# Mutating a nanobody against PdtaR

The target is PdtaR, a putative transcriptional regulatory protein from Rhodobacterales; the sequence used may be just one domain of it.

Target sequence: MVSAQGDSRADDTRNTSRPTRVLVVEDEALIGMDLVMTLESWGYVADGPHKNCDQAISALTSFEPDIGILDVNLGRDKTSRPIATEMSRLEIPYLFLTGYSASQTAEDDVLRHAPLLGKPVNHMELRRALLDLVPDRSD

The binder is a nanobody, numbered sequentially along its chain rather than by an antibody scheme.

Starting sequence: QVQLQESGGGLVQAGGSLRLSCAASGSTISGYNTTWYRQAPGKQREWVATMYMGGIILYASSVEGRFTLSRDNAKNTVYLQMNSLKPEDTAVYYCNLVRGNRDYWGQGTQVTVSS

The predicted pose of the binder on its target:
């Protein structure tokens, strides 16, 4: 009990809201781990990389993410559509990362509502997209 | 409120070109996924092309190589350049801006391609 609470970096700040929690779904381990480390360097709490939708869907309950970063292609004809569908149902915002074969995303009624960023990921574009996805942010 | 105004439609002979415009007011167009859809009478709405906030542009296979999306941030406008038009391109073309739960539509502009 005490150890989980007492060692927080926000140990003395009352006006700091809890860090945004980011779910990362990516089947390429080096890319996924690099993304997680980048997110943590920006002050996010990241969970992942999850290599498939089953792991990612389980994390919706156990991690309770605020935002998702979902690679469209998860290898061998699998996509992140199932986790995107579930996140949409739960009203949790997300964005997609993609390589060159993204046309299926644009035609999918579930996937068309989210930002799509190219790989390799531009840090400024990713950071801005994450800030724009926070539901309580006003423009 | 975000408002969208499509323009540039009209009647053109097969093989011709048109440029559609989608001008936004009330918000910056580059902060949205911008999509063109089209709908011919008696048919379901068909996706044509999307420019994503991240800069990726995707086209439906039926228009790839003939249609080009572009954006002019100073005019807050997205363009659809349509070349080598065919009678099957005849439809009302709609502009759509999407970001999360924000989903805005224009009124549409008619494109008619005569054979």
């Amino acid at each position: 009990m005490v150890s989980a609470q007492g060692d927080s970096r926000a140990d003395d700040t009352r006006n700091t809201s809890r860090p945004t929690r980011v779910l990362v779904v990516e089947d390429e381990a080096l890319i996924g781990m690099d993304l997680v480390m980048t997110l943590e360097s920006w002050g996010y709490v990241a969970d992942g990389p999850h290599k498939n939708c089953d792991q990612a869907i389980s994390a919706l309950t156990s991690f309770e993410p605020d935002i998702g970063i979902l690679d469209v292609n998860l290898g061998r004809d699998k996509t992140s559509r199932p986790i995107a569908t579930e996140m949409s149902r739960l009203e949790i915002p997300y964005l997609f990362l993609t390589g060159y074969s993204a046309s299926q995303t644009a035609e999918d009624d579930v996937l068309r509502h989210a930002p799509l960023l190219g790989k390799p990921v531009n840090h400024m574009e990713l950071r801005r997209a994450l800030l724009d996805l926070v539901p309580d942010r006003s423009d | 409120q975000v408002q969208l105004q499509e323009s540039g439609g009209g009647l053109v002979q097969a093989g011709g070109s048109l440029r559609l415009s989608c001008a936004a007011s009330g918000s910056t167009i580059s902060g949205y996924n911008t999509t063109w859809y089209r709908q011919a009478p008696g048919k379901q709405r068909e996706w044509v092309a999307t420019m994503y906030m991240g800069g990726i542009i995707l086209y439906a296979s039926s228009v790839e190589g003939r249609f080009t999306l572009s954006r002019d941030n100073a005019k807050n406008t997205v363009y659809l350049q349509m070349n080598s038009l065919k009678p099957e391109d005849t439809a009302v073309y709609y502009c759509n801006l999407v970001r999360g739960n924000r989903d805005y539509w224009g009124q549409g502009t008619q494109v008619t391609v005569s054979s």

The site on the target runs from a helical stretch, Ala102 to His113, through Ala114 and Pro115 into a strand carrying Leu116 and Leu117. Pro93, Tyr94, Ala129 and Asp132 lie nearby. All structures and binding effects here are computed predictions, not experimental measurements.

Each trial mutates the baseline, meaning the best binder so far, and is compared with it.

## Trial 1: Tyr52Ile and Asn96Asp

The binder's Tyr52, in CDR2, packs against target Leu116, while Asn96, in CDR3, hydrogen-bonds to target Arg112. With Ile and Asp in their places, the design ranks lower. No reliable pose emerges, so neither mutation can be singled out, even though Asp might seem a natural partner for arginine.

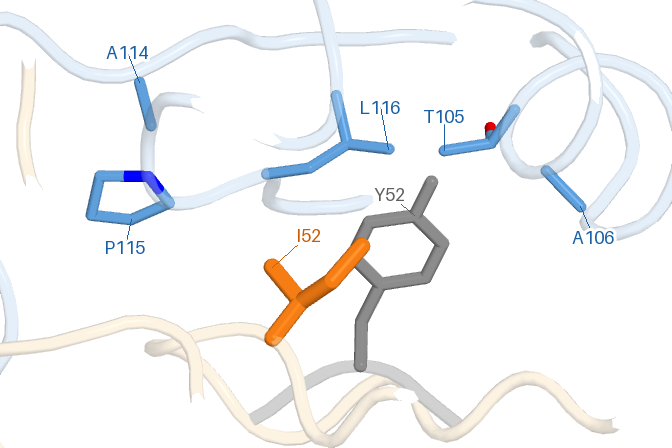
Tyr52Ile near Ala106 and Leu116, with the old side chain gray, the new one orange and target residues blue. Each close-up shows one of several predicted models, with close polar atoms joined by dashes; a bond that most other predictions lack is treated as absent in the text.

## Trial 2: Tyr52Leu

This time Tyr52, the binder's contact with target Leu116, changes alone. Predicted affinity falls. The pose is again uncertain, but the result suggests that hydrophobicity alone cannot replace tyrosine's flat ring and hydroxyl.

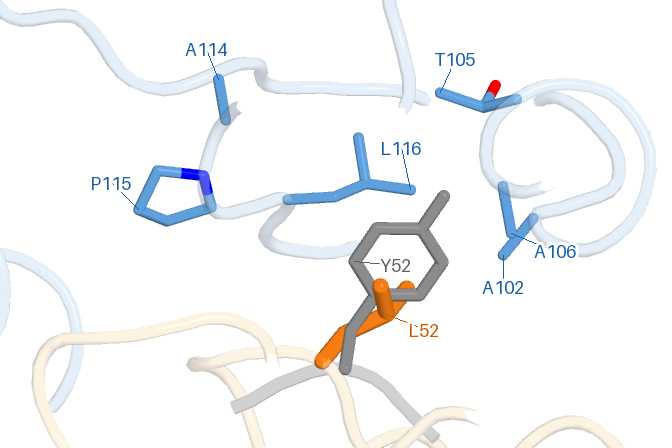
Tyr52Leu beside target Ala106, Pro115 and Leu116.

## Trial 3: Leu58Ala and Val98Ala

Both mutations shorten a side chain: Leu58 in CDR2 rests on target Ala106, and Val98 in CDR3 on target His113. The variant is expected to be a stronger binder, and it becomes the baseline.

Ala58 only grazes target Ala102, Ser103 and Ala106. Ala98 keeps the His113 contact, and the binder's Asn33 now packs against Arg112. Less bulk may let the helical stretch settle closer, though the credit belongs to the pair.

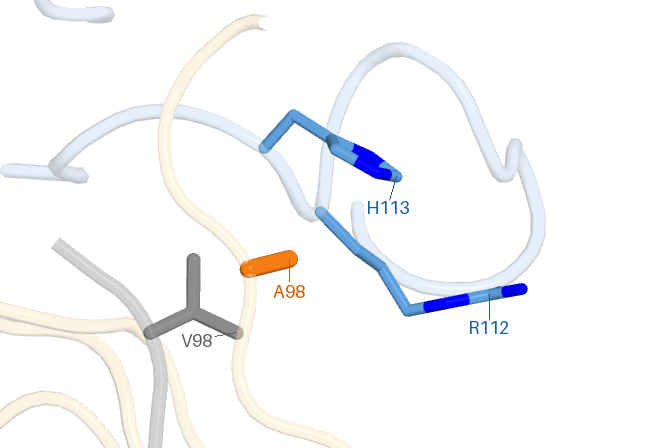
Val98Ala next to target Arg112 and His113.

## Trial 4: Ala58Tyr

An aromatic ring replaces Ala58, which lightly touches target Ala102, Ser103 and Ala106. The modelled interaction gets weaker. Tyr58 packs against target Ser101, Ala102 and Leu116 and hydrogen-bonds to the Ala102 backbone. These contacts do not explain the loss; perhaps accommodating the ring costs more than they return.

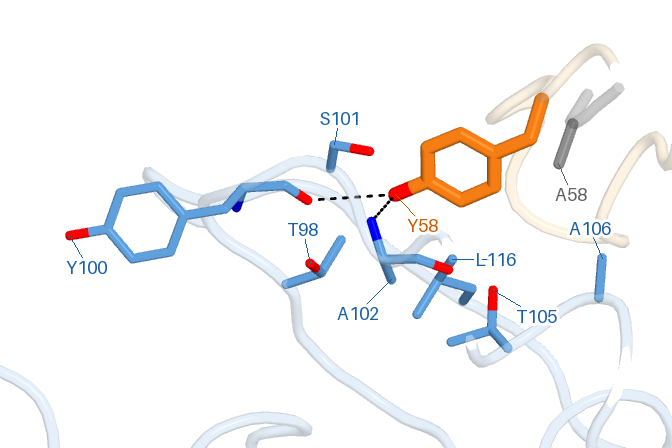
Ala58Tyr among target Ser101, Ala102, Ala106 and Leu116.

## Trial 5: Gly100Leu

The binder's Gly100, in CDR3, forms a backbone-to-backbone hydrogen bond with target His113. Predicted affinity rises sharply with leucine here, and the mutation is carried forward.

Leu100 keeps that bond and adds packing against target Pro93, Tyr94 and Ala114. Elsewhere, Tyr52 gains a hydrogen bond to the target's Leu111 backbone, while Asn33 stops packing on Arg112 and Met53 on Ala114. Leucine probably covers a hydrophobic patch that glycine leaves bare, and it may also steady the loop.

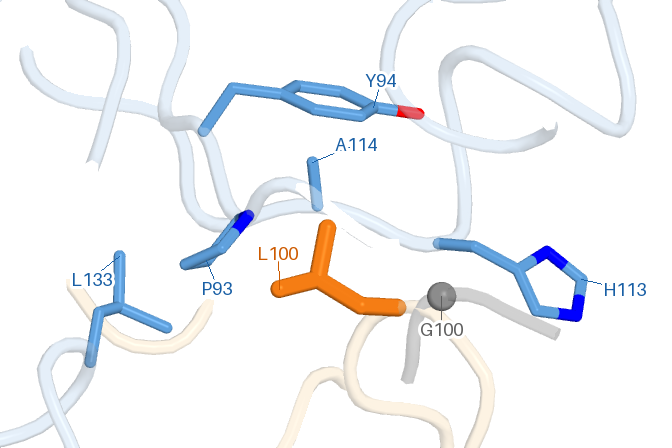
Gly100Leu with target Pro93, Tyr94, His113 and Ala114.

## Trial 6: Tyr52Arg

In this baseline, Tyr52 lies against target Ala106, Arg112 and Leu116 and bonds to the Leu111 backbone. The arginine variant ranks far lower.

Arg52 hydrogen-bonds to the backbone of target Thr105, Leu111 and Ala114, but retains packing only with Leu116. Target Arg112 loses its packing with framework residues Tyr37 and Trp47, pairing instead with the binder's Asn96 and Asp103. A flexible, charged chain seems a poor substitute for the ring, especially beside another arginine.

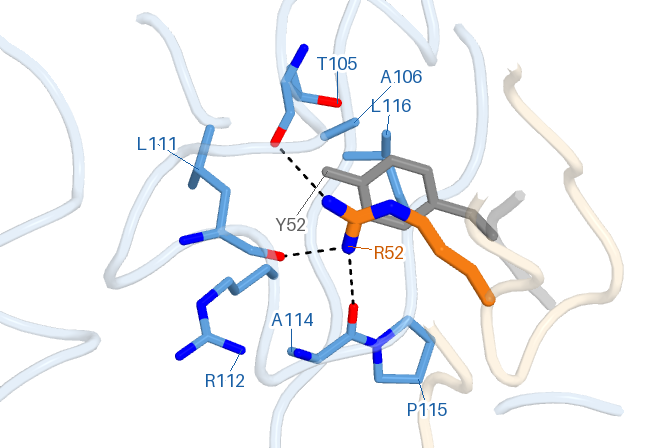
Tyr52Arg surrounded by target Thr105, Leu111, Arg112, Ala114 and Leu116.

## Trial 7: Tyr52Arg and Leu100Val

Here arginine replaces Tyr52, with its contacts around target Leu111 and Arg112, while valine shortens Leu100, which covers target Pro93, Tyr94 and Ala114. A much weaker binder is expected. There is no dependable pose to inspect, and since Tyr52Arg alone is already very costly, valine's effect remains unknown.

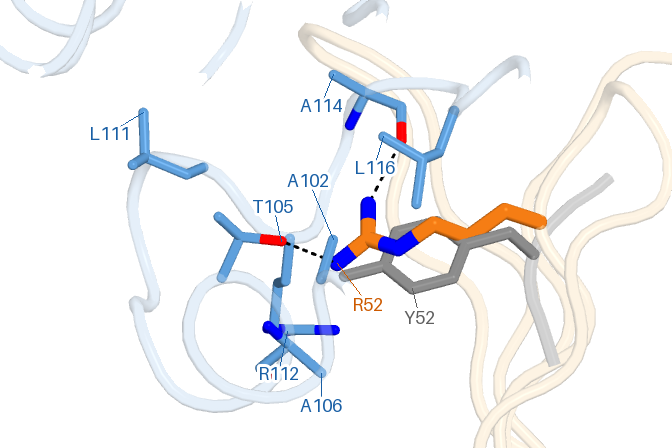
Tyr52Arg near target Ala106, Leu111, Arg112 and Leu116.

## Trial 8: Thr50Ser

Thr50, in CDR2, just brushes target Arg112, and serine removes its methyl group. The design ranks lower.

Ser50 makes only faint contact with target Ala106. The binder loses Trp47's packing on Arg112, Tyr52's bond to Leu111 and Leu100's contact with Ala114, while Asn96 and Asp103 engage Arg112. Threonine may matter by supporting its neighbors.

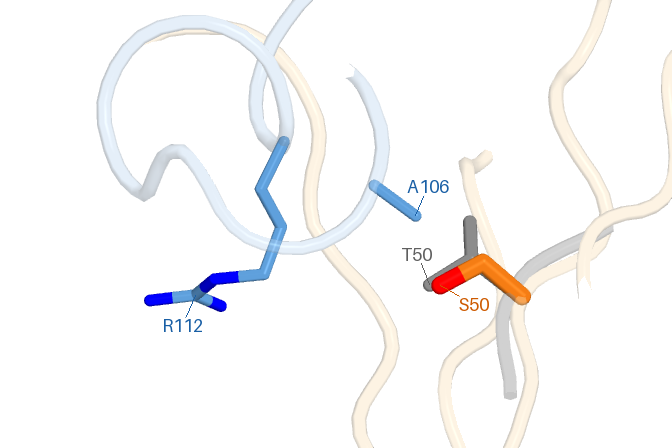
Thr50Ser with target Ala106 and Arg112.

## Trial 9: Ile56Tyr

Ile56, in CDR2, sits against the target strand at Leu116 and Leu117. With tyrosine, the modelled interaction gets much weaker.

Tyr56 keeps only the Leu116 contact. Trp47 also stops packing on target Arg112, and the hydrogen bonds from binder Tyr52 to Leu111 and binder Tyr59 to Ser103 disappear. The longer ring plausibly fits the strand less well and displaces CDR2.

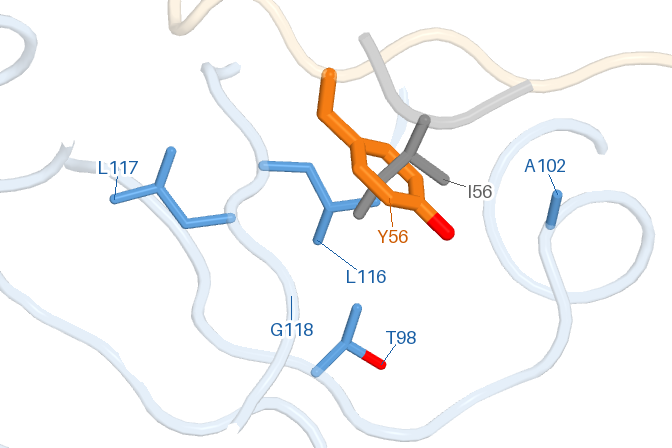
Ile56Tyr beside target Leu116, Leu117 and Gly118.

## Trial 10: Gly54Arg and Ala58Lys

Two positive charges enter CDR2. Gly54 has only glancing contact with target Leu116, Leu117 and Glu125, while Ala58 now packs against target Ala102 and Ser103. Predicted affinity falls steeply.

Arg54 lies along target Pro115, Leu117 and Ala129 and forms a salt bridge with Asp132. Lys58 hardly touches Ser103 and Leu116, and the binder's Tyr52 and Tyr59 lose their bonds to the target backbone. Lysine is a plausible culprit, given the earlier result with bulk at 58, but neither mutation is tested alone.

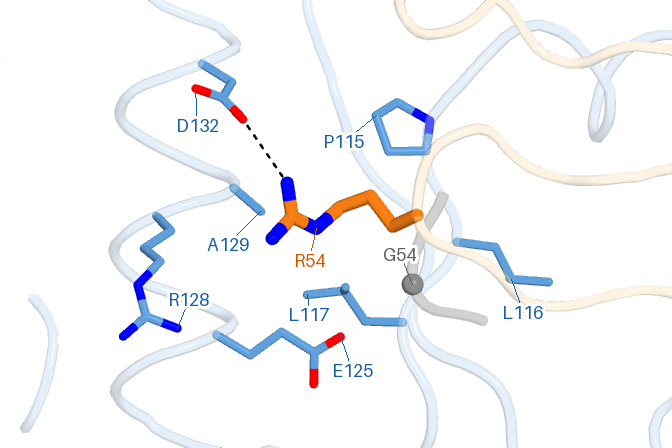
Gly54Arg near target Pro115, Leu117, Ala129 and Asp132.

## Trial 11: Thr50Tyr and Ala98Ser

Tyrosine replaces Thr50, at the edge of target Arg112, and serine replaces Ala98, which rests on target His113. This pair ranks far below the baseline. Crowding at 50 or a poorly satisfied hydroxyl at 98 could be responsible, but the pose is too uncertain to tell.

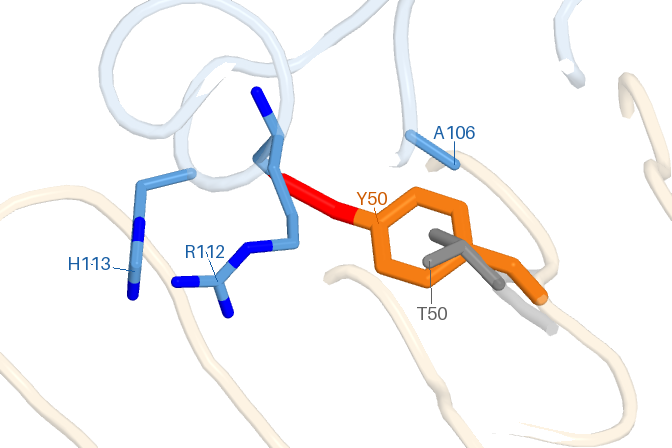
Thr50Tyr with target Ala106, Arg112 and His113.

## Trial 12: Tyr52Leu and Ala98Ser

These mutations alter Tyr52, which touches target Ala106, Leu111, Arg112 and Leu116, and Ala98, beside target His113. The variant is expected to bind far more weakly. No trustworthy pose results. Tyr52Leu was unfavorable on the starting design too, so serine's share cannot be judged.

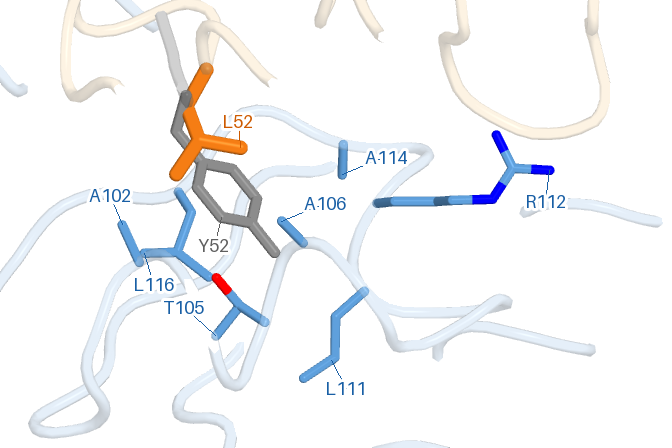
Tyr52Leu among target Ala106, Leu111, Arg112 and Leu116.

## Trial 13: Asn33Trp and Ala58Tyr

Asn33, in CDR1, hydrogen-bonds to the backbone of target Arg112 and Ala114, and Ala58 meets target Ala102 and Ser103. When both become aromatic, the modelled interaction weakens greatly, and the binder cannot be placed with confidence. Tryptophan is unlikely to reproduce asparagine's bonds, but Ala58Tyr has already been unfavorable alone.

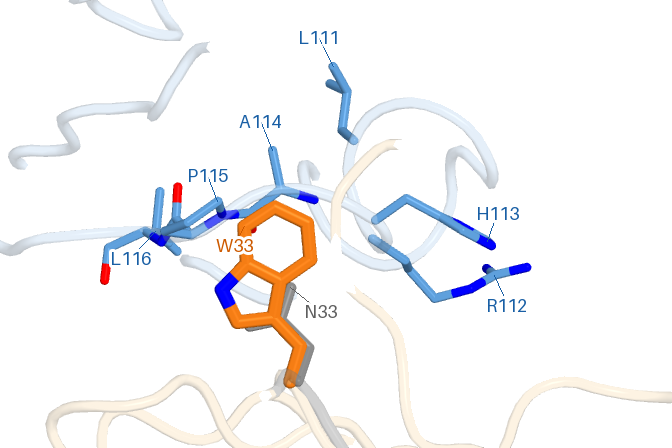
Asn33Trp, laid onto the baseline's pose, near target Arg112, His113 and Ala114.

## Trial 14: Gly54Tyr

Gly54, which skims target Leu116, Leu117 and Glu125, gains an aromatic side chain. Predicted affinity rises, making this the new baseline.

Tyr54 packs against target Pro115, Leu117 and Ala129 and hydrogen-bonds to Asp132. The binder's Tyr52 adds packing with Leu111, and Leu100 with Pro115. The ring appears to cover a nonpolar surface while its hydroxyl reaches the acidic edge. Arg54 reached the same residues, so its accompanying lysine may have masked a benefit.

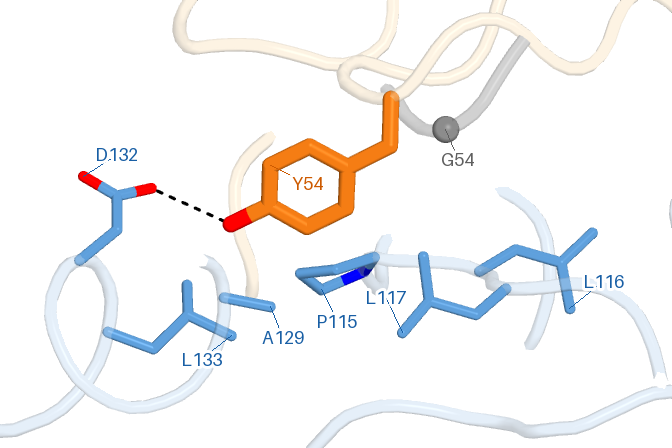
Gly54Tyr with target Pro115, Leu117, Ala129 and Asp132.

## Trial 15: Ala58Tyr

Ala58, now packing only against target Ala102, becomes tyrosine in the updated baseline. The design ranks much lower.

Tyr58 touches target Ala102, Ala106 and Leu116, but the binder loses Trp47's packing on Arg112, Tyr52's packing on Leu111 and Tyr59's bond to Ser103. The ring probably makes its own contacts at its neighbors' expense.

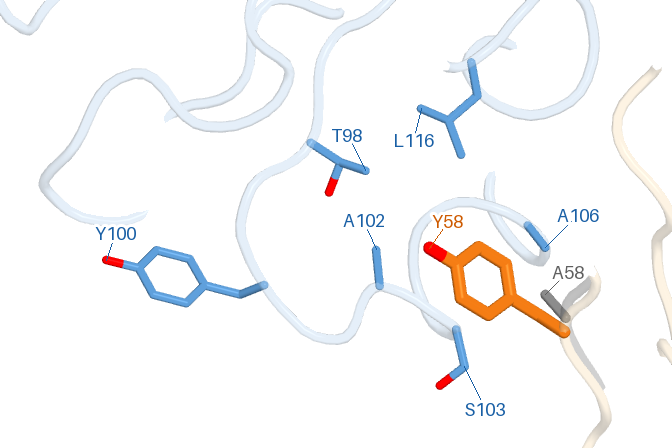
Ala58Tyr beside target Ala102, Ser103, Ala106 and Leu116.

## The resulting design

The best design comes from trial 14 and carries Gly54Tyr, Leu58Ala, Val98Ala and Gly100Leu. It is expected to be a much stronger binder than the starting nanobody, and its interface is predicted with confidence.

Final sequence: QVQLQESGGGLVQAGGSLRLSCAASGSTISGYNTTWYRQAPGKQREWVATMYMYGIIAYASSVEGRFTLSRDNAKNTVYLQMNSLKPEDTAVYYCNLARLNRDYWGQGTQVTVSS

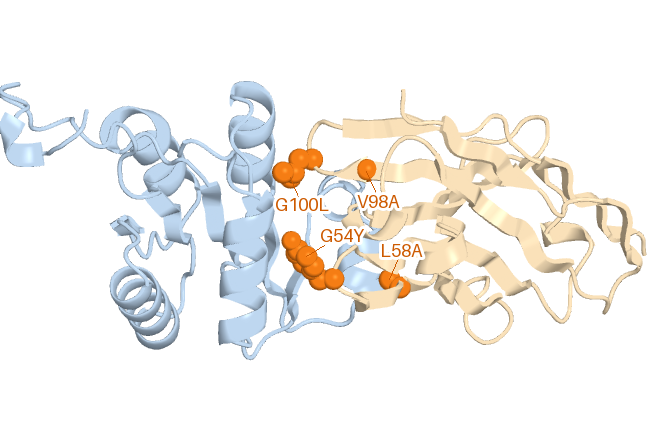
The whole final complex, with the target pale blue, the binder pale orange and side chains that differ from the start as orange spheres.

## What this target wants from a binder

The predictions favor covering the target's nonpolar patches from positions with room to spare. At binder position 100, leucine reaches Pro93, Tyr94, Ala114 and Pro115 while preserving the backbone bond to His113. At 54, tyrosine spans Pro115, Leu117 and Ala129 and bonds to Asp132.

They also favor keeping the binder's Tyr52 for its ring and its bond to the Leu111 backbone, Ile56 against the target strand, and Thr50 near Arg112. Asn33 supplies bonds to the target backbone, and framework Tyr37 and Trp47 pack around Arg112. Alanine is the preferred residue tried at 58 and 98, although the two were introduced together.

The changes to avoid, by these predictions, are aliphatic or positively charged replacements at 52, tyrosine at 56 and bulk at 58. New hydrogen bonds or salt bridges are not enough on their own: several lower-ranked variants gain them while losing Trp47's packing on target Arg112 or the backbone bonds to target Leu111 and Ser103.